# Editing a nanobody against ribonuclease VapC

Target, ribonuclease VapC from Cytophagales: MKERLFCDTNALIRLLEGDALVSALLAEKRIYISAITEMEMQCKPNIKASERAIIRDLLSYCIIVDLTDAIKDRAIKVRLSTRLKLMDAIVGASAIEAGLPLVTADEKFSSLRGTDVIMLPQR

Starting nanobody binder, numbered sequentially: QVQLQESGGGLVQPGGSLRLSCIASGRTFSIINMGWFRQVPGKERTFVSGIAWINDRTYYVNSVKGRFTISRDRAKNTVYLQMNSLKPEDTAVYYCAAFDVSRMKAYWGQGTQVTVSS

Co-folded model of the target and the binder:
């Protein structure tokens, strides 16, 4: 059974940019993302058709975690106990409720409690 | 499947140079990011350098910046690692890796030994 990881939008962007370190970390893993990340990946302006197709392929591999009542409750607690904005709090809460480590490039997640945070290095 | 074949390893004195090559063959259906990793016995493989398929953007671990250069020949399906100013701490088995982003699959070569004698 594959190791399971939760990723935020920045982690997936790093992967698409061709970062081999991020590629090695995520390869052969079962990747979970928030519905927030699913939407954010597709909302980039001026996307070429070829780039859009690559994003859709990547998202089809991912397991999408919907915004359940439990995740909403958790996200409120995360928002109130950290400096994370609400959308980031939802991503963090989704990882916590899934019981999965969160892979992120965003330093603001270093304050998240309730799951392990795997911080990607700065470029 | 993607098959990778490394070459170019060997024994070299400190300050010397080596050029590693990795020829990729087989079927690919998506974007493949490639890179070099190295492993010292008893430790996990660690990242050395990578090159992005789409735009050839390059990445390096801090300890090799300025000494190592990754490059690619798309016509030959080959990735290179030019290793200059080699140090004893660069001694390791060097692995070529290819990562299929859309399927989240990793492919590894068999490895090539680099030994920098002190």
């Amino acid at each position: 059974m594959k190791e399971r990881l939760f990723c935020d939008t920045n982690a997936l962007i790093r992967l698409l940019e061709g970062d081999a370190l991020v590629s090695a970390l995520l390869a052969e893993k079962r990747i979970y993302i928030s519905a927030i990340t699913e939407m954010e990946m597709q909302c980039k302006p001026n996307i070429k058709a070829s780039e859009r197709a690559i994003i859709r392929d990547l998202l089809s591999y991912c397991i999408i975690v919907d915004l359940t009542d439990a995740i909403k409750d958790r996200a409120i607690k995360v928002r109130l106990s950290t400096r994370l904005k609400l959308m980031d709090a939802i991503v963090g809460a989704s990882a916590i409720e899934a019981g999965l480590p969160l892979v992120t490039a965003d330093e603001k997640f270093s304050s998240l409690r309730g799951t392990d945070v795997i911080m990607l290095p700065q470029r | 499947q993607v098959q990778l074949q490394e070459s170019g390893g060997g024994l070299v004195q400190p300050g010397g140079s080596l050029r590693l090559s990795c020829i990729a063959s087989g079927r690919t259906f998506s974007i493949i990011n490639m890179g070099w990793f190295r492993q010292v016995p008893g430790k996990e493989r660690t990242f050395v350098s990578g090159i992005a398929w789409i735009n050839d953007r390059t990445y390096y671990v801090n300890s090799v910046k300025g000494r190592f250069t990754i490059s690619r020949d798309r016509a030959k399906n080959t990735v290179y690692l030019q290793m200059n100013s080699l140090k004893p701490e660069d001694t390791a088995v060097y692995y070529c890796a290819a990562f299929d982003v859309s399927r989240m699959k990793a492919y590894w070569g068999q490895g090539t030994q680099v030994t920098v004698s002190s």

All structures and changes in binding here are computed predictions, and none is measured.

## Mutant 1: Asn33 to Trp, Phe99 to Ser

In the binder, Asn33 in CDR1 rests on target Gly18, while Phe99 in CDR3 covers target Ser23, Ala24 and Ala27. Replacing both is predicted to be severely damaging. No reliable pose emerges. Added bulk at 33 or the lost ring at 99 could be responsible.

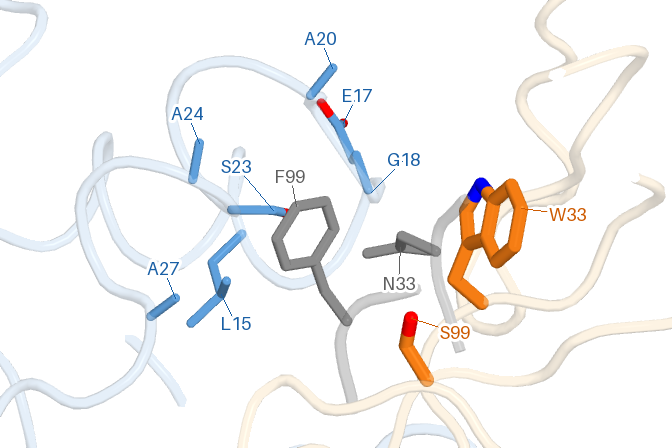
Asn33 to Trp and Phe99 to Ser near target Gly18, Ser23 and Ala27, with old side chains gray, new ones orange and target residues blue. Each close-up shows one of several predicted models, with close polar atoms joined by dashes; a bond that most other predictions lack is treated as absent in the text.

## Mutant 2: Ser30 to Asn, Ala52 to Gly

Binder Ser30 in CDR1 has no stable contact, and Ala52 in CDR2 lies against target Gly18. The pair is predicted to be advantageous. Asn30 also lacks a steady partner, and Gly52 only grazes target Glu17 and Gly18, so their contacts do not explain the gain. Both edits enter the parent sequence, the running best on which each mutant is built and judged.

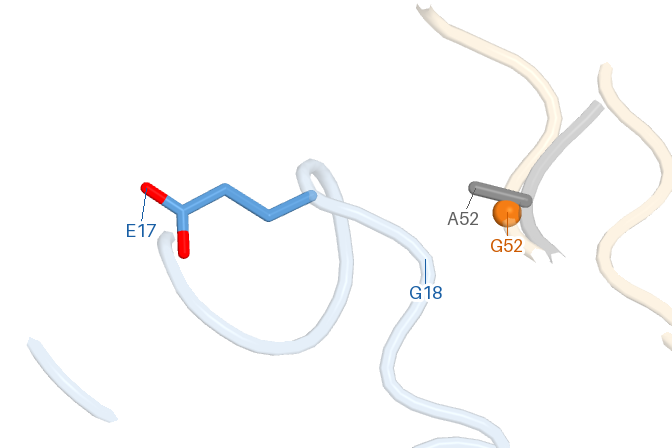
Ala52 to Gly beside target Glu17 and Gly18.

## Mutant 3: Asn33 to Leu, Gly35 to Ile

Binder Asn33 now hydrogen-bonds to target Ser23 and the Leu15 backbone, and nearby Gly35 brushes target Ala20. These edits are predicted to be strongly damaging. Leu33 meets target Gly18 and Ala20, Ile35 finds no partner, and the pose shifts, pulling binder Phe37 and Phe99 off target Ala24. Leucine's side chain cannot hydrogen-bond, which probably contributes.

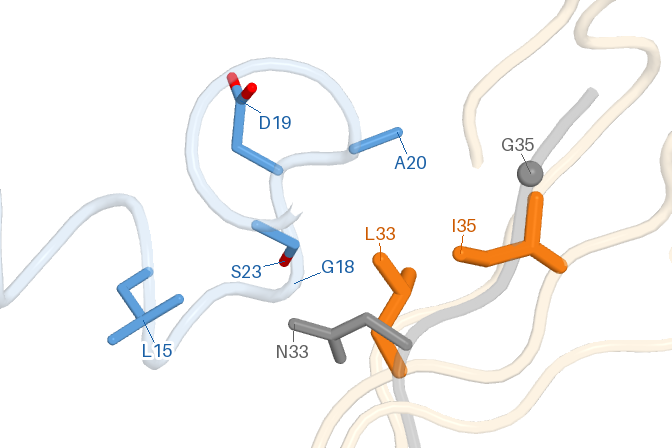
Asn33 to Leu and Gly35 to Ile near target Leu15, Ala20 and Ser23.

## Mutant 4: Asn33 to Lys, Tyr59 to Trp

The binder's hydrogen-bonding Asn33 changes along with CDR2 Tyr59, which bonds to the target Glu17 backbone and lies over Gly18 and Asp19. The prediction is a heavily damaging result, with no dependable pose. Both replacements are larger and may not fit against this target loop.

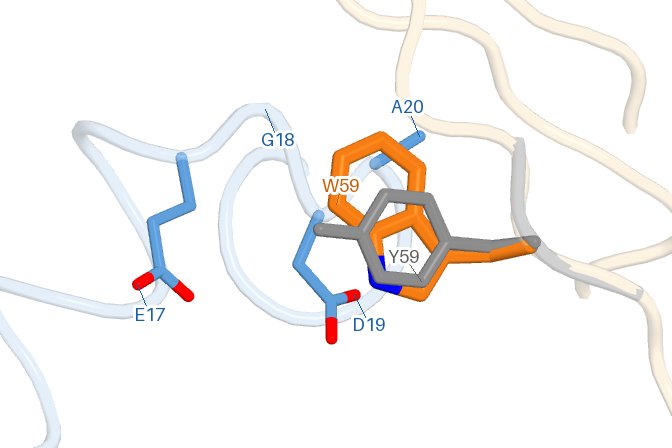
Tyr59 to Trp, overlaid on the earlier pose, near target Glu17 to Ala20.

## Mutant 5: Phe99 to Asn, Ser102 to Thr

In the binder's CDR3, Phe99 spans target Ala20, Ser23, Ala24 and Ala27, and Ser102 skims target Asp57 and Tyr61. This mutant is predicted to be severely damaging and cannot be placed with confidence. A small amide probably covers the alanine-rich surface poorly, though Thr102 may share the blame.

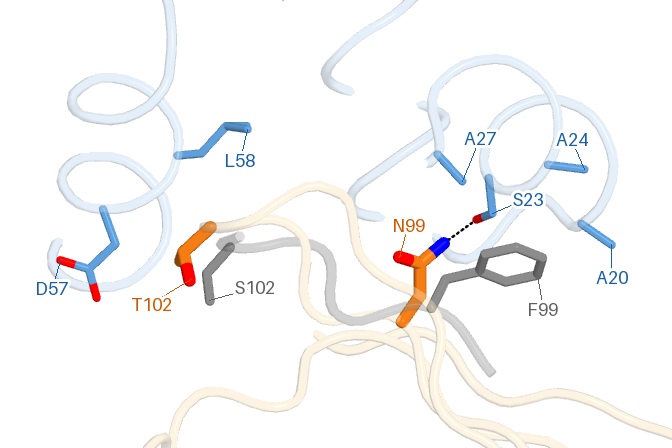
Phe99 to Asn and Ser102 to Thr near target Ala24, Ala27 and Asp57.

## Mutant 6: Asn33 to Arg, Gly35 to Ile

Binder Asn33, bonded to target Leu15 and Ser23, again changes with Gly35, which borders target Ala20. The combination is predicted to be highly damaging. No convincing complex forms, perhaps because two large side chains crowd a close approach to the target.

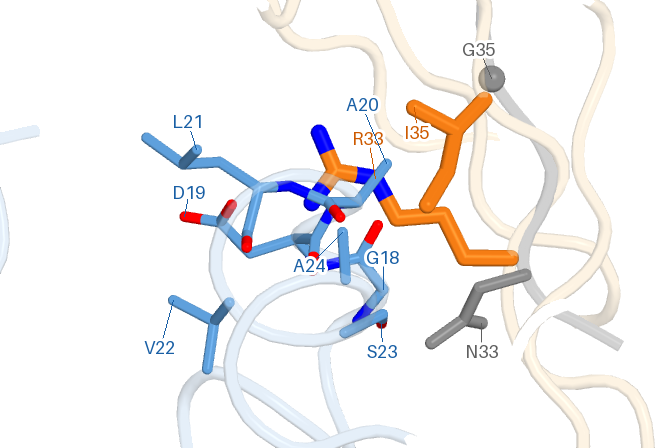
Asn33 to Arg and Gly35 to Ile, overlaid on the earlier pose, near target Gly18 to Ala24.

## Mutant 7: Gly52 to Asp, Arg57 to His

Binder Gly52 grazes target Glu17 and Gly18. Arg57, also in CDR2, forms a salt bridge with target Glu17 but sits near the positive target Arg123. The edits are predicted to be tolerated, without gain, and are not kept. Asp52 rests on target Gly18, His57 has no lasting contact, and binder Tyr59 loses its hydrogen bond. Relief of repulsion may offset the lost attractions.

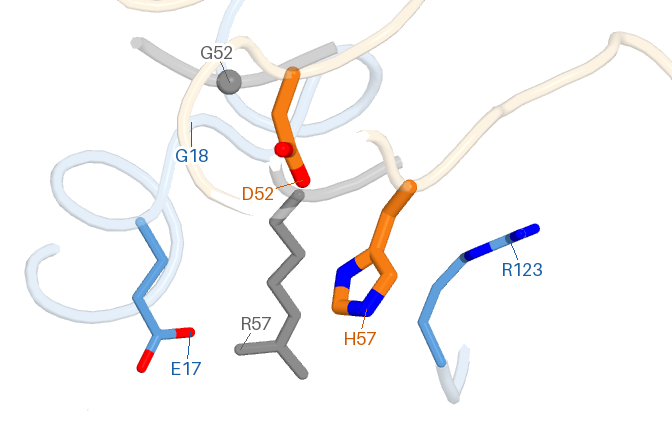
Gly52 to Asp and Arg57 to His with target Glu17, Gly18 and Arg123.

## Mutant 8: Gly52 to Phe, Ile54 to Leu

Both binder CDR2 residues make only light contact, Gly52 with target Glu17 and Gly18, and Ile54 with target Leu16. Changing them is predicted to be strongly damaging. Phe52 presses on target Leu16 and Glu17, and Leu54 reaches target Ser50, Glu51 and Ile54. However, binder Asn33 loses a hydrogen bond and framework Phe37 and Phe47 lose packing, suggesting that the new contacts displace more useful ones.

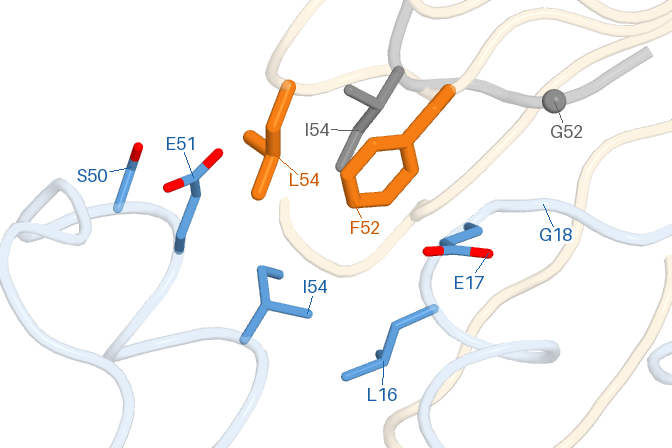
Gly52 to Phe and Ile54 to Leu near target Leu16, Glu17 and Glu51.

## Mutant 9: Ile54 to Pro, Ser102 to Tyr

Binder Ile54 just reaches target Leu16, as Ser102 does target Asp57 and Tyr61. A severely damaging effect is predicted. Pro54 has no stable contact, while Tyr102 lies against target Ile54 and Asp57. Proline may distort CDR2, or tyrosine may be too bulky beside the target helix.

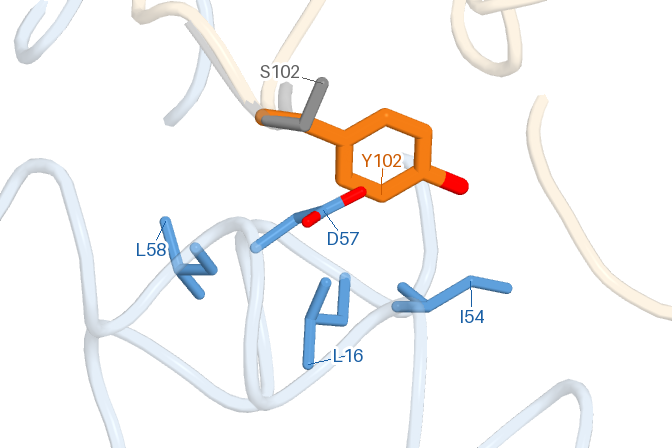
Ser102 to Tyr near target Ile54, Asp57 and Leu58.

## Mutant 10: Ile32 to Val, Ala106 to Tyr

Binder Ile32 in CDR1 has no steady partner, and Ala106 in CDR3 bonds through its backbone to target Glu28. This pair is predicted to be highly advantageous and joins the parent sequence.

In a shifted pose, Val32 meets target Leu16 and Gly18. Tyr106 covers target Ser23, Ala24 and Ala27, hydrogen-bonding to Ser23 and the Ala24 backbone. Binder Asn30 gains a bond to target Asp57, Asn33 switches its backbone partner from target Leu15 to Gly18, and binder Arg57 loses its salt bridge. Tyrosine's ring and hydroxyl plausibly suit this patch of small residues, although neither edit is tested alone.

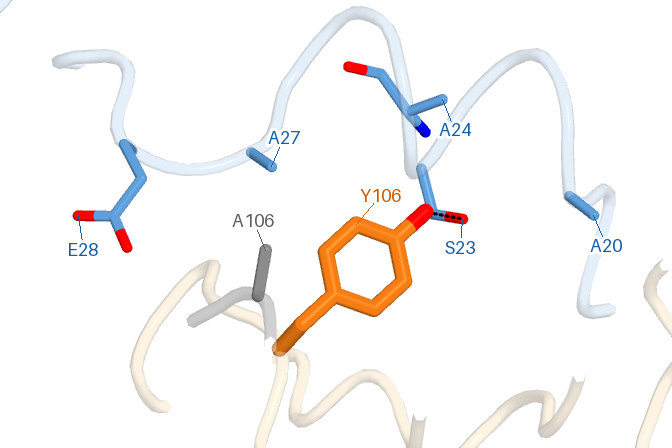
Ala106 to Tyr with target Ser23, Ala24, Ala27 and Glu28.

## Mutant 11: Val32 to Phe, Tyr59 to His

Binder Val32 touches target Leu16 and Gly18, and Tyr59 now lies along target Asp19, Ala20 and Leu21. The mutant is predicted to be damaging. His59 bonds to the target backbone at Glu17 and Gly18, but Phe32 loses contact and binder Phe47 leaves target Leu21. The new bonds apparently do not repay the lost packing.

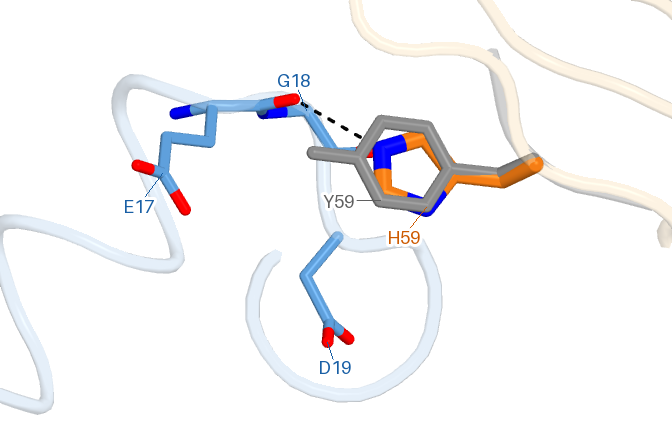
Tyr59 to His near target Glu17, Gly18 and Asp19, with the old binder overlaid on the new pose.

## Mutant 12: Asn30 to Asp, Tyr59 to Asp

Binder Asn30 hydrogen-bonds to target Asp57, while Tyr59 covers target Asp19 through Leu21. Two aspartates are predicted to be tolerated, leaving the parent sequence unchanged. They approach like charges at target Asp57 and Asp19, respectively, but Asp59 bonds to the target Ala20 backbone, which may compensate.

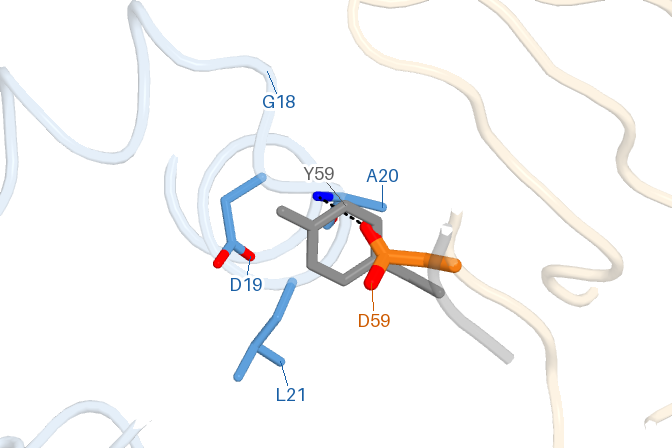
Tyr59 to Asp beside target Asp19, Ala20 and Leu21.

## Mutant 13: Val32 to Leu, Tyr106 to Ile

Binder Val32 sits on target Leu16 and Gly18, and Tyr106 bonds to target Ser23 and Ala24. Their replacement is predicted to be heavily damaging. Leu32 has no stable contact, and Ile106 touches target Ala24 and Ala27 without hydrogen bonds. Hydrophobic contact alone may be insufficient at 106, though position 32 also seems to fit valine better than larger residues.

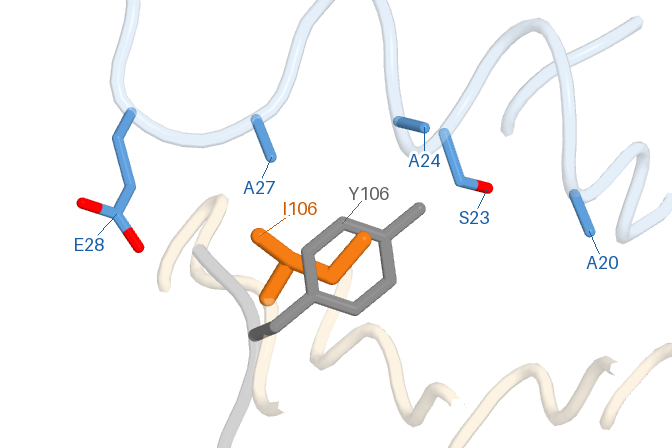
Tyr106 to Ile near target Ser23, Ala24 and Ala27.

## Mutant 14: Asn30 to Gly, Ile54 to Ser

Binder Asn30 bonds to target Asp57, and binder Ile54 brushes target Leu16. Shrinking both is predicted to be tolerated but neutral, so neither edit is kept. Gly30 only grazes target Ile54, and Ser54 has no steady partner. The Asp57 bond appears dispensable, perhaps offset by new packing from binder Asn33, Phe47 and Val101.

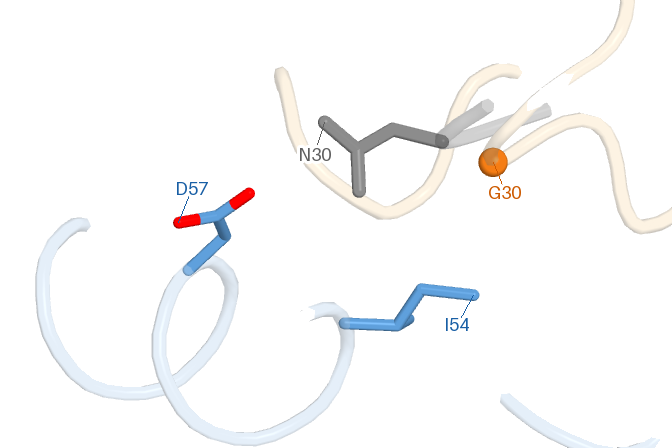
Asn30 to Gly with target Ile54 and Asp57.

## Mutant 15: Asn55 to Asp, Ser102 to Leu

Binder Asn55 in CDR2 bonds to the target Glu17 backbone, and Ser102 skims target Asp57 and Tyr61. Together the edits are predicted to be damaging. Asp55 loses that bond, and Leu102 presses on target Asp57. A negative charge near glutamate and a greasy group against aspartate are both plausible costs.

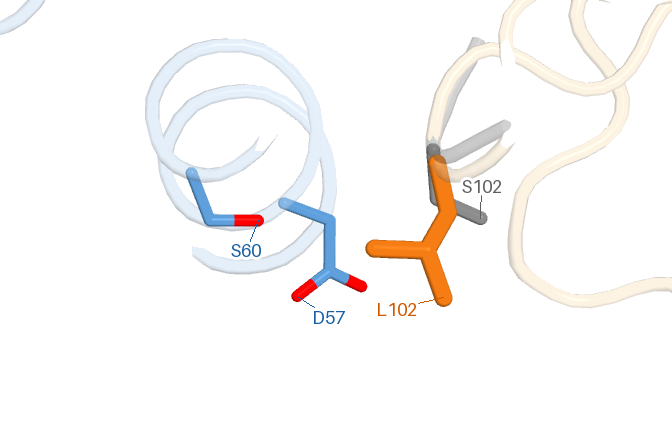
Ser102 to Leu near target Asp57 and Ser60.

## Mutant 16: Trp53 to Leu, Ser102 to Gly

Binder Trp53 in CDR2 has no lasting contact, while Ser102 borders target Asp57 and Tyr61. An advantageous result is predicted, and both edits enter the parent sequence. Leu53 remains unengaged, Gly102 lightly touches target Asp57, Leu58 and Tyr61, and binder Val101 gains packing on target Leu16. Glycine may let CDR3 settle closer, though Leu53 could help indirectly.

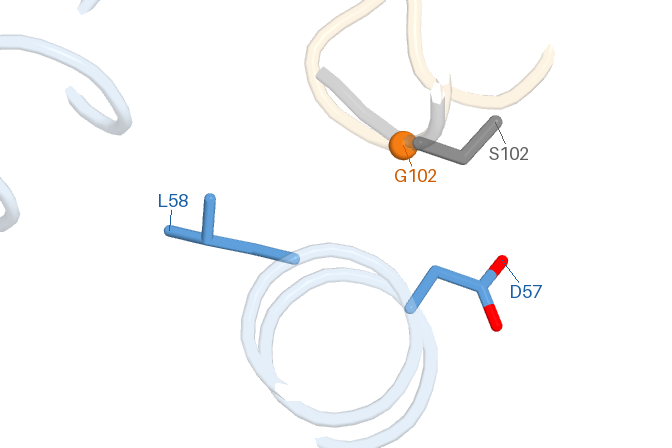
Ser102 to Gly beside target Asp57 and Leu58.

## Mutant 17: Gly52 to Ser, Asn55 to Lys

Binder Gly52 and Asn55 both graze target Glu17, with Gly52 also near target Gly18. The edits are predicted to be tolerated, with no real change, and are not carried forward. Ser52 bonds to the target Glu17 backbone and Lys55 leans on that residue. Lost packing by binder Phe29 and Met104 may cancel these gains.

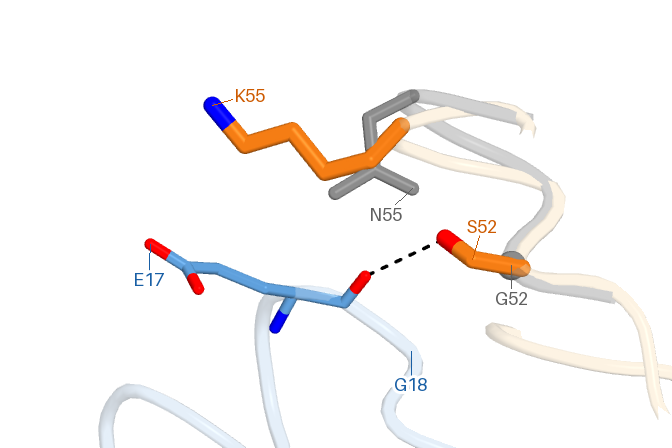
Gly52 to Ser and Asn55 to Lys with target Glu17 and Gly18.

## The resulting design

Mutant 16 is the best overall, with a confidently modelled interface and predicted binding far better than at the start. It carries Ser30 to Asn, Ile32 to Val, Ala52 to Gly, Trp53 to Leu, Ser102 to Gly and Ala106 to Tyr.

Final sequence: QVQLQESGGGLVQPGGSLRLSCIASGRTFNIVNMGWFRQVPGKERTFVSGIGLINDRTYYVNSVKGRFTISRDRAKNTVYLQMNSLKPEDTAVYYCAAFDVGRMKYYWGQGTQVTVSS

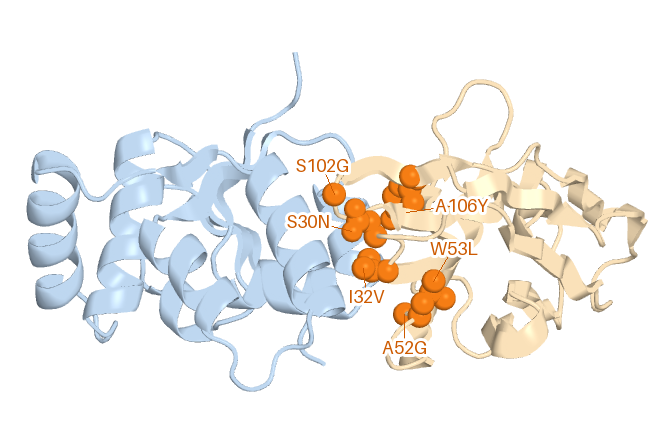
The final complex, with the target pale blue, the binder pale orange and side chains that differ from the start as orange spheres.

## What this target wants from a binder

The predictions favor aromatic cover over the target's small residues from Ala20 to Ala27, supplied by binder Phe47, Phe99 and Tyr106, with tyrosine adding hydrogen bonds. Beside target Gly18, they favor a compact Val32 and a small, polar Asn33, which bonds to that backbone and to target Ser23. Binder Val101 and Met104, never edited, provide hydrophobic contact around target Leu15, Leu16, Leu26 and Tyr61.

Small side chains are favored at binder position 52, and glycine at 102, while 30 and 57 appear more forgiving. The predictions argue against larger residues at 32, 33, 35 or 102, phenylalanine at 52, and removing the rings at 99 or 106. Because all edits come in pairs, each preference is an inference, and an added contact seems worthwhile only when the central packing and hydrogen bonds largely survive.